Designing a minibinder against a Lichtheimia Nudix hydrolase domain-containing protein

Target sequence: MLTASNPRPTGFPMAESNPPMAEKPKKKKPIRQAVGVVVGDPATGRILMLTSRKRQGALVLPRGERAEGEEADAAALRVLQEEGSIQATGVLNRLGTYIEANKRGKTIAHHWMYEIPYTRTTIITKRPPLPTSSAASQGEDEENNERTRVWVTFEQALQATMDRPMSRLALTNSSFAKHRQ

Starting binder: QRGYEMSPKANLRLLRRLAREGNPEAIELYRRYLEWVARGPDDDEPVDEEGPPNDGSISNYIPAFVALYLKENQ

Backbone model:
């Protein structure tokens, strides 16, 4: 029943006055490319979280966008540095790619997820790039981007990501999940 | 770590089975999924991991629930 109104009888582009009467072509939205990292203590299952910039009191995994042309593992390393002030001193372990889909099952995002034990990381201390006449057009303290690192139990990480299913899925699939209680 | 890229249909099939078997979390999640499908079209926006939760995220809870279930139950 849903197809009744649409048949285009001929295949040729007909060069008339308004050839694109064929209904606005549906714009294709790009599939979002995101990365995330589970940093944990393999002996205890404690998980590194960061304070959220948008939701006061909330905790998030280190996450970010994969830039066009950027390899996923390179993006994950960059996100660790930019968001967590963390340098990896060993190889990230790939958890894999998670798929976010809409109501029709069409892919709308890929989430490239990695893990690393904290013993293969080190904290970098960076001076803030710029002071603070910040006050001015403060509407966006986008550069006031410091996040606090917070170590939580694995179960606390699951609670903190209760409404963030791709982060929760990464935690669930991580090698730290054996410490779930 | 196989299974972490299970298809949305396979995840949904398992969720439905667990709900029929009486798993309380599966019952609630499946009910929410049906309500989400019954609403009108969505706008295809991915979940904002830092934003407030929204209805568009319900379909993504299913793979997380299934992954945890399989890990705990083999």
């Amino acid at each position: 029943m849903l197809t009744a109104s649409n048949p285009r009888p001929t295949g040729f582009p007909m060069a008339e006055s308004n050839p694109p009467m064929a209904e606005k072509p549906k714009k294709k939205k790009p599939i979002r490319q995101a990365v995330g990292v589970v940093v944990g203590d393999p002996a205890t299952g404690r998980i590194l979280m960061l304070t959220s910039r948008k939701r006061q009191g909330a905790l998030v995994l280190p996450r970010g966008e994969r830039a066009e042309g950027e390899e996923a593992d390179a993006a994950a390393l960059r996100v660790l540095q930019e968001e967590g002030s963390i340098q990896a001193t060993g190889v990230l372990n790939r958890l894999g790619t998670y798929i976010e889909a809409n109501k029709r099952g069409k892919t709308i995002a890929h989430h490239w997820m990695y893990e690393i034990p904290y013993t293969r990381t080190t904290i970098i201390t960076k001076r803030p790039p710029l002071p603070t006449s910040s006050a001015a057009s403060q509407g966006e303290d986008e550069e006031n981007n410091e996040r606090t690192r917070v170590w939580v139990t694995f179960e606390q990480a699951l609670q903190a990501t209760m409404d963030r299913p791709m982060s929760r899925l990464a935690l669930t699939n991580s090698s730290f999940a054996k410490h779930r209680q | 770590q196989r299974g972490y890229e299970m298809s949305p249909k396979a995840n949904l099939r398992l969720l439905r089975r667990l709900a029929r078997e009486g798993n309380p979390e599966a019952i609630e999640l499946y009910r929410r999924y049906l309500e989400w499908v019954a609403r009108g079209p969505d706008d295809d926006e991915p979940v904002d991991e830092e934003g407030p939760p929204n209805d568009g995220s319900i379909s993504n809870y299913i793979p997380a629930f299934v992954a945890l279930y399989l890990k705990e139950n083999q």

Every structure and every shift in binding described here comes from computation, not from measurement.

1. In the starting binder, loop residue Glu5 rests against target Thr97, while loop residue Val47 lies against target Glu100 and hydrogen-bonds through its backbone to target Arg32 and Glu100. Is there reason to worry that p.Glu5Lys + p.Val47Lys might damage binding? Yes, binding is predicted to worsen. No reliable bound structure emerges. A charged side chain may suit position 47 poorly, but this step cannot separate the changes.

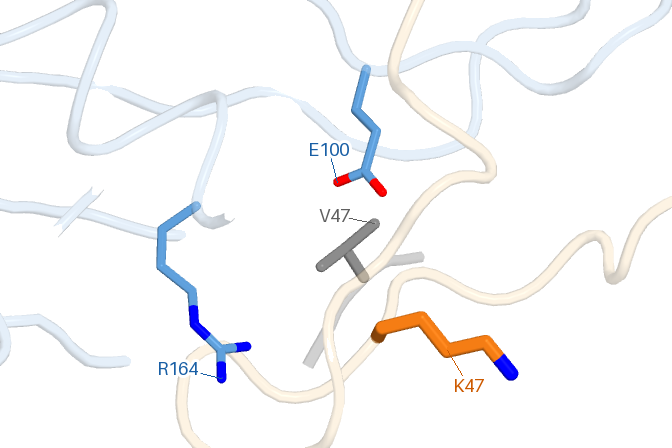
Close-up of p.Val47Lys with target Glu100 and Arg164, showing the old side chain in gray, the new one in orange and target residues in blue. Throughout, dashed lines are the polar contacts of just the one model drawn; the description keeps to bonds found in a majority of the models.

2. Binder Arg39, in a loop, grazes target Lys103, and Ser57, in the binder's third helix, grazes target Pro165. Is p.Arg39Tyr + p.Ser57Gln likely to harm binding? No, it is predicted to help, and both changes are kept. Neither new residue makes a steady contact, so the benefit may be indirect. Binder Asp42 gains a salt bridge to target Arg104, binder Asp44 meets target Ile108, and a backbone hydrogen bond to target Lys103 passes from binder Trp36 to Val37.

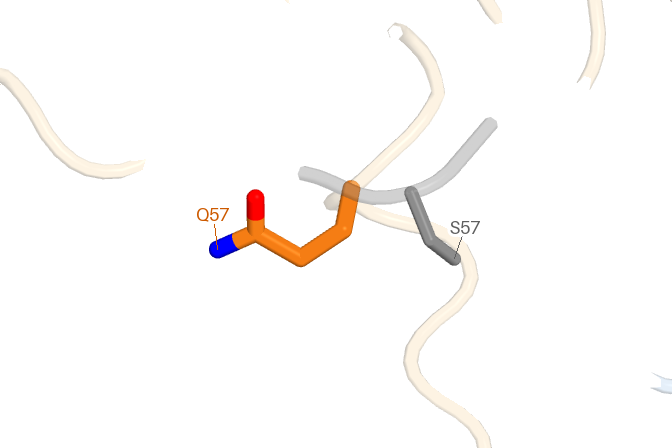
Close-up of p.Ser57Gln, with no target residue near enough to draw.

3. Binder Glu50, in the long loop between the second and third helices, hydrogen-bonds to target Ser52 and the Arg53 backbone and pairs with target Arg147. Binder Asp44, Gly51 and Lys71 hydrogen-bond to target Asn102, Arg164 and Thr172, respectively. Does p.Asp44Asn + p.Glu50Asp + p.Gly51Val + p.Lys71Glu improve or worsen binding? It is predicted to worsen it. The new Asp50 and Val51 preserve their bonds, whereas Asn44 and Glu71 lose theirs, which may explain the decline.

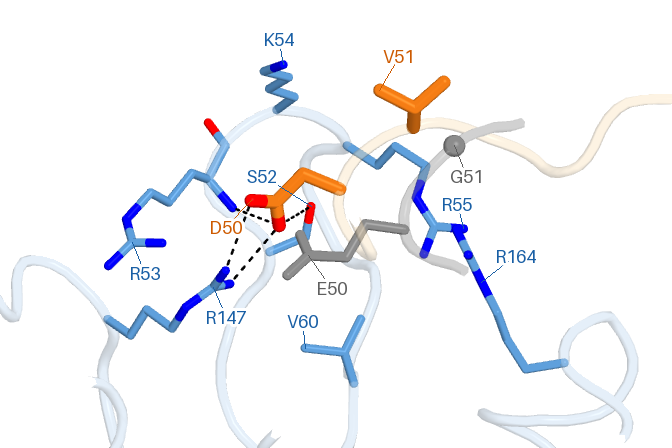
Close-up of p.Glu50Asp + p.Gly51Val with target Ser52, Arg53, Arg147 and Arg164.

4. Binder Tyr4 lies against target Gly96 and Tyr98, and binder Glu5 skims target Thr97. Binder Asp48 forms a salt bridge with target Lys54, and binder Asn60 touches target Met166. With p.Tyr4Phe + p.Glu5Ala + p.Asp48Asn + p.Asn60Val, would the complex be more or less stable? Much less stable, the prediction says, and no dependable structure results. Neutralizing Asp48 is one plausible cause, since an amide cannot form a salt bridge.

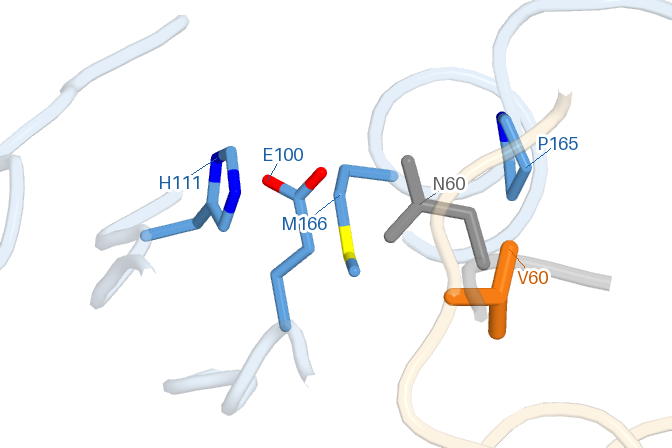
Close-up of p.Asn60Val with target Glu100, His111, Pro165 and Met166.

5. Binder Glu45 brushes target Glu100 and Ile108, binder Glu49 contacts target Arg63 and Arg164, and binder Asn60 meets target Met166; binder Glu72 has no steady partner. Relative to the best design so far, would p.Glu45Met + p.Glu49Leu + p.Asn60Phe + p.Glu72Asp be expected to raise or lower binding? Lower it, most likely. Yet Leu49 additionally reaches target Arg32, Ala34 and Gly64, and Phe60 adds target Glu100 and His111. These contacts do not explain the loss, though removing acids near a basic surface might.

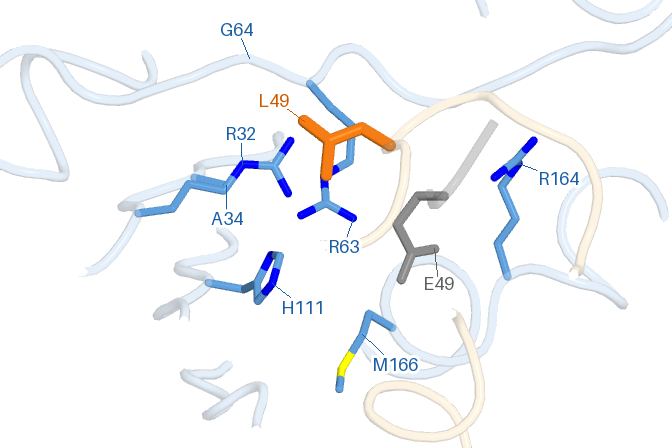
Close-up of p.Glu49Leu with target Arg32, Ala34, Arg63 and Gly64.

6. Binder Glu5 only skims target Thr97, while Asp42 in the binder's long loop pairs with target Arg104. Should p.Glu5Lys + p.Asp42Glu raise concern? Yes, weaker binding is predicted. The new Lys5 still skims target Thr97, and Glu42 bridges to both target Lys103 and Arg104. Binder Lys71 loses its hydrogen bond to target Thr172, which may contribute, but the local contacts offer no explanation.

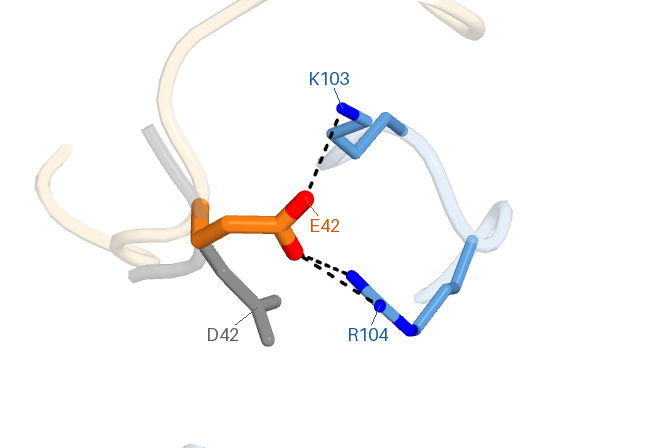
Close-up of p.Asp42Glu with target Lys103 and Arg104.

7. Binder Tyr39 has no lasting contact, whereas Tyr61, in the third helix, rests on target Pro165 and hydrogen-bonds to the backbone of target Asp163. Is p.Tyr39Glu + p.Tyr61Arg likely to be harmful? Yes, the predicted harm is large, and the binder cannot be placed with confidence. Losing Tyr61 is the likelier cause, as flexible, charged arginine is a poor substitute for an aromatic ring against proline.

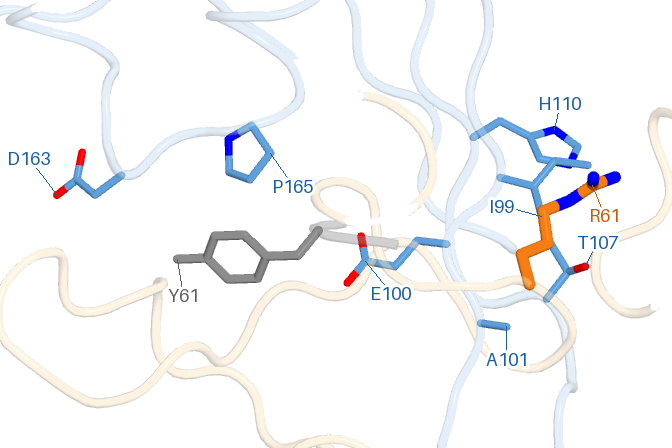
Close-up of p.Tyr61Arg, overlaid on the earlier pose, with target Glu100, Asp163 and Pro165.

8. Binder Glu5 grazes target Thr97, binder Glu50 bonds to target Ser52, Arg53 and Arg147, and binder Tyr61 and Ala64 both touch target Pro165. Does p.Glu5Tyr + p.Glu50Met + p.Tyr61Met + p.Ala64Ile improve or worsen binding? It greatly worsens predicted binding, leaving the new contacts uncertain. A likely reason is that methionine can reproduce neither the salt bridge of Glu50 nor the hydrogen bond from Tyr61 to target Asp163.

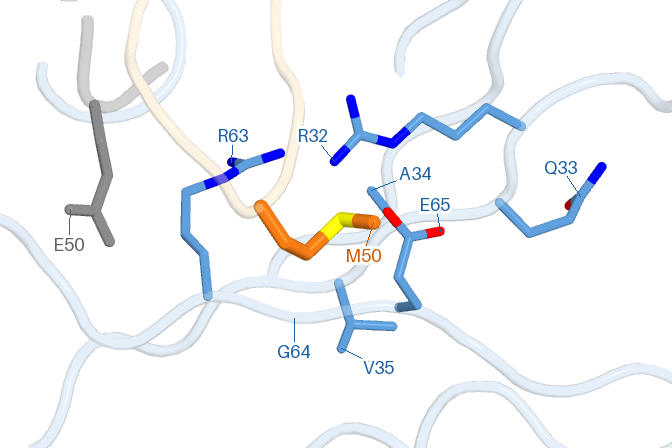
Close-up of p.Glu50Met, overlaid on the earlier pose, with target Arg32, Ala34 and Arg63.

9. Binder Val47 contacts target Glu100, binder Pro52 brushes target Arg55 and Arg164, binder Pro53 sits against target Arg55 and Asp163, and binder Asn60 meets target Met166. Would p.Val47Glu + p.Pro52Gly + p.Pro53Ser + p.Asn60Phe make the complex more or less stable? Less stable, as modelled. Phe60 touches more of the target, but Glu47 and Ser53 lose their hold, and the loop gives up bonds to target Lys54 and Arg164. Replacing rigid prolines may let the loop slacken.

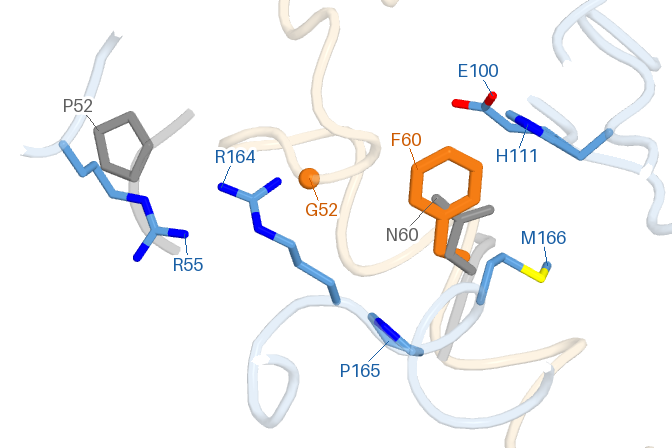
Close-up of p.Pro52Gly + p.Asn60Phe with target Arg55, Glu100, Arg164 and Met166.

10. Binder Tyr4 touches target Gly96 and Tyr98, and the backbone of binder Gly40 bonds to target Lys103. Binder Glu45 skims target Glu100 and Ile108, and binder Glu50 engages target Ser52, Arg53 and Arg147. Would p.Tyr4Arg + p.Gly40Ile + p.Glu45Asp + p.Glu50Arg raise or lower binding? It is expected to lower it sharply, and no trustworthy arrangement appears. Reversing the charge at position 50 probably repels target Lys54 and Arg147, though the other changes may contribute.

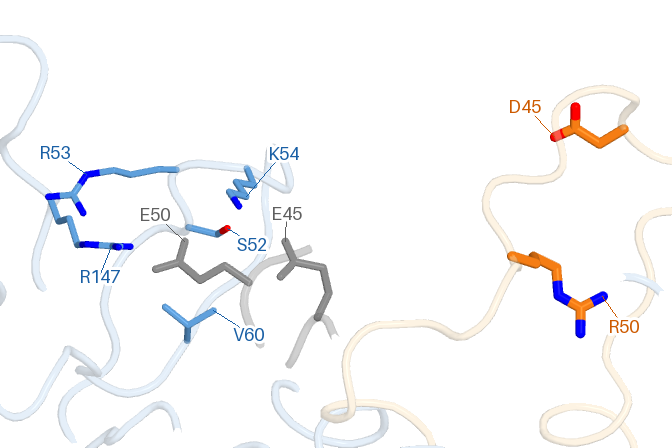
Close-up of p.Glu45Asp + p.Glu50Arg, overlaid on the earlier pose, with target Ser52, Lys54 and Arg147.

11. Binder Asp42 pairs with target Arg104, and the backbone of binder Gly51 bonds to target Arg164. Is it fair to fear that p.Asp42Phe + p.Gly51Trp might spoil binding? Yes, a decline is predicted, with the binder's placement unresolved. Phenylalanine cannot keep the salt bridge, and tryptophan may crowd the loop.

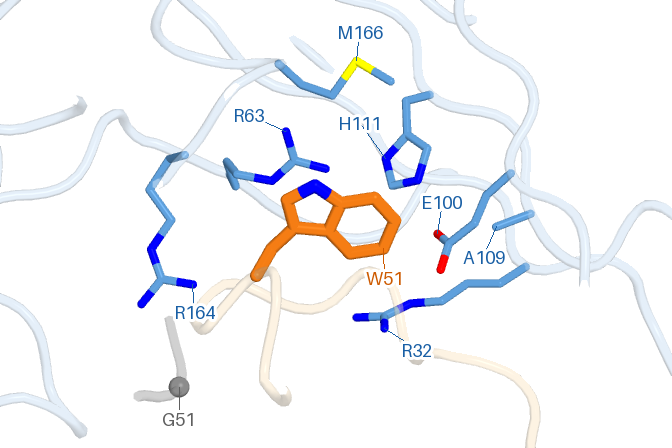
Close-up of p.Gly51Trp, overlaid on the earlier pose, with target Arg32, Arg63 and Arg164.

12. Binder Pro63 sits in the third helix without a steady target contact. Is p.Pro63Met likely to hurt binding? No, a large benefit is predicted, and this becomes the best design so far. Met63 settles against target Tyr98. The gain belongs to this change alone, probably because it adds hydrophobic contact and removes a proline that strains the helix.

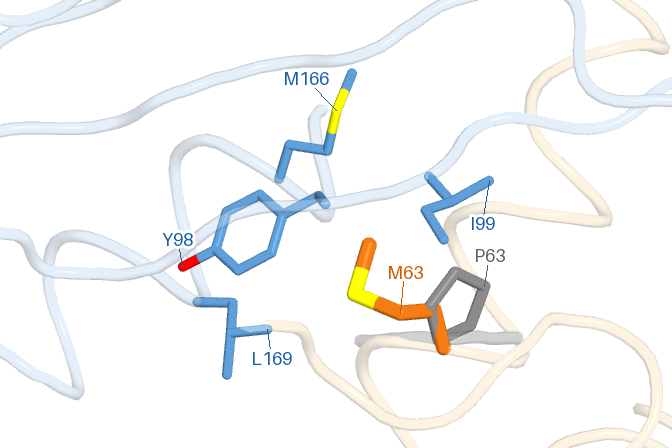
Close-up of p.Pro63Met with target Tyr98, Ile99, Met166 and Leu169.

13. Binder Val37, in the second helix, and Gly40, just beyond it, both hydrogen-bond through their backbones to target Lys103. Does p.Val37Ala + p.Gly40Pro improve or worsen binding? It worsens computed binding considerably. Those bonds vanish, although Pro40 still touches the lysine. The binder shifts, and its Pro8 leaves target Ile99 and Ala101. Proline may forbid a backbone shape that glycine allows.

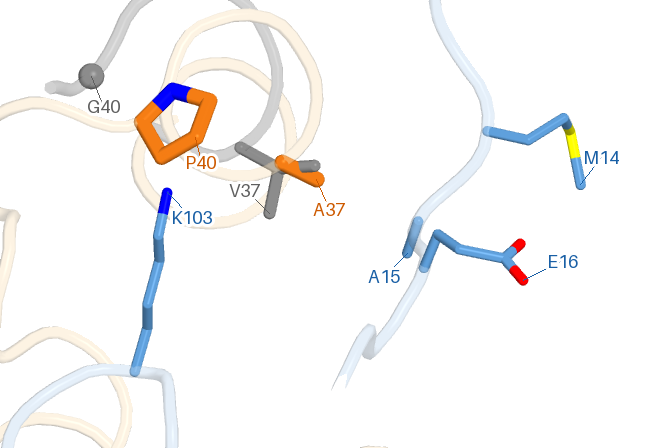
Close-up of p.Val37Ala + p.Gly40Pro, with the old binder overlaid on the new pose, beside target Met14, Ala15, Glu16 and Lys103.

14. Binder Trp36 lies against target Asn102 and Lys103, and binder Asp44 bonds to target Asn102 and Lys106. Binder Pro46 rests on target Arg32 and Ala109, and binder Lys71 bonds to target Thr172. With p.Trp36Thr + p.Asp44Glu + p.Pro46Arg + p.Lys71Thr, would the complex be more or less stable? Far less stable, by prediction, with no credible bound structure. The threonines probably lack the necessary reach, and Arg46 may be repelled by target Arg32.

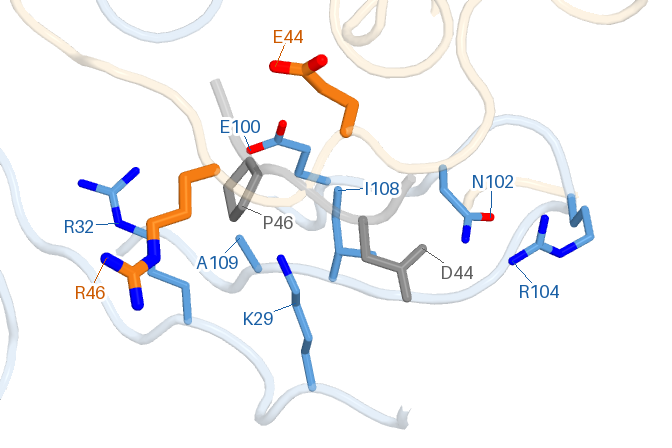
Close-up of p.Asp44Glu + p.Pro46Arg, overlaid on the earlier pose, with target Arg32, Asn102 and Ala109.

15. Binder Pro46 touches target Arg32 and Ala109, and binder Glu50 bonds to target Ser52, Arg53 and Arg147. Binder Tyr61 bonds to target Asp163, and binder Ala67 meets target Leu169. Relative to the best design so far, would p.Pro46Val + p.Glu50Val + p.Tyr61Phe + p.Ala67Lys raise or lower binding? A steep drop is expected, and the new contacts cannot be assigned. Plausible causes include losing the Glu50 carboxylate and Tyr61 hydroxyl, and putting a charge against leucine.

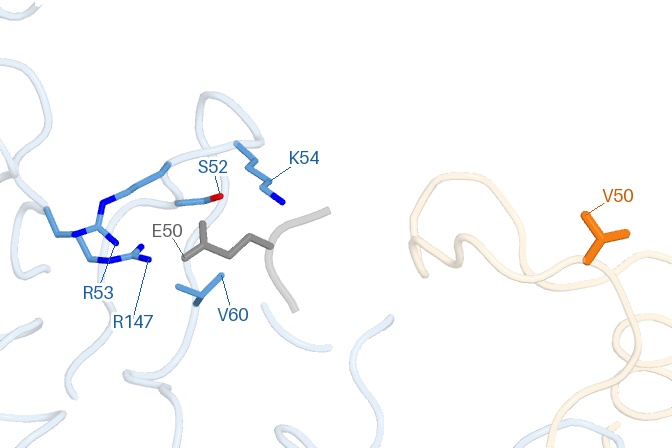
Close-up of p.Glu50Val, overlaid on the earlier pose, with target Ser52, Arg53 and Arg147.

16. In the binder's loops, Gly3 grazes target Arg94 and Tyr39 has no steady partner. Is p.Gly3Pro + p.Tyr39Arg cause for worry? No, it seems to leave predicted binding alone, and it is not adopted at this step. Pro3 makes no lasting contact and Arg39 only brushes target Lys103, which suggests that neither side chain contributes much.

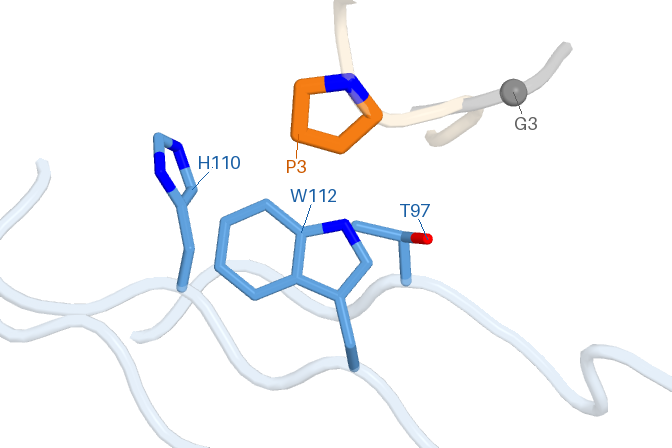
Close-up of p.Gly3Pro, with the old binder overlaid on the new pose, beside target Thr97, His110 and Trp112.

17. Binder Gly3 and Tyr39 have little or no target contact. In the binder's third helix, Asn60 touches target Glu100, Pro165 and Met166, and Ala64 touches target Pro165 and Leu169. Is p.Gly3Pro + p.Tyr39Arg + p.Asn60Leu + p.Ala64Leu likely to be harmful? No, it is predicted to be beneficial, and all are kept. Leu60 retains the same neighbours, Leu64 adds target Arg168, and the Arg39 backbone bonds to target Lys103. Since the first two changes were neutral in step 16, the leucines probably supply the gain by covering a largely nonpolar patch more fully, though their separate shares are unknown.

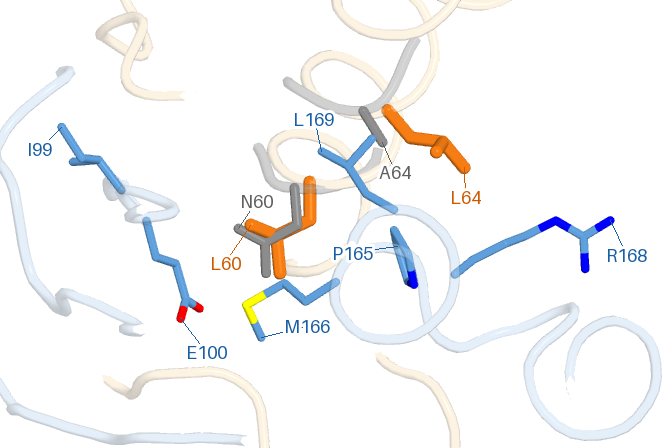
Close-up of p.Asn60Leu + p.Ala64Leu with target Glu100, Pro165, Met166, Arg168 and Leu169.

The best design overall carries p.Gly3Pro + p.Ser57Gln + p.Asn60Leu + p.Pro63Met + p.Ala64Leu, with position 39 back to arginine, and is predicted to bind far better than the starting binder.

Final binder: QRPYEMSPKANLRLLRRLAREGNPEAIELYRRYLEWVARGPDDDEPVDEEGPPNDGQISLYIMLFVALYLKENQ

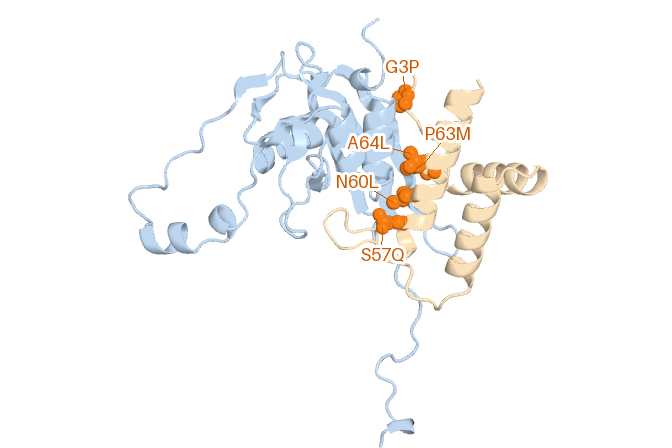
The whole final complex, with the target pale blue, the binder pale orange and side chains that differ from the start as orange spheres.

The predictions favor a binder whose third helix presents medium-sized hydrophobic side chains to target Tyr98, Pro165, Met166 and Leu169. Binder Met63 has the clearest support, followed by Leu60 and Leu64 together. On that helix, they also favor keeping Tyr61 and Lys71 for hydrogen bonds to the target backbone, and a small Ala67.

In the binder's long loop, they favor acids facing basic residues: Asp48 against target Lys54, and Glu50 against target Arg147. Binder Gly40, Pro46, Val47, Gly51 and Pro53 appear to support the loop's fit, with Asp44 bonding to target Asn102, while the aromatic binder residues Tyr4 and Trp36 add contact elsewhere.

The predictions discourage neutralizing or reversing the loop's acids, replacing its glycines and prolines, or putting a charge at binder position 47, 61 or 67. Phenylalanine at position 60 adds contacts but appears only in designs predicted to bind less well. These cautions come from combined changes, so each is tentative for any single position.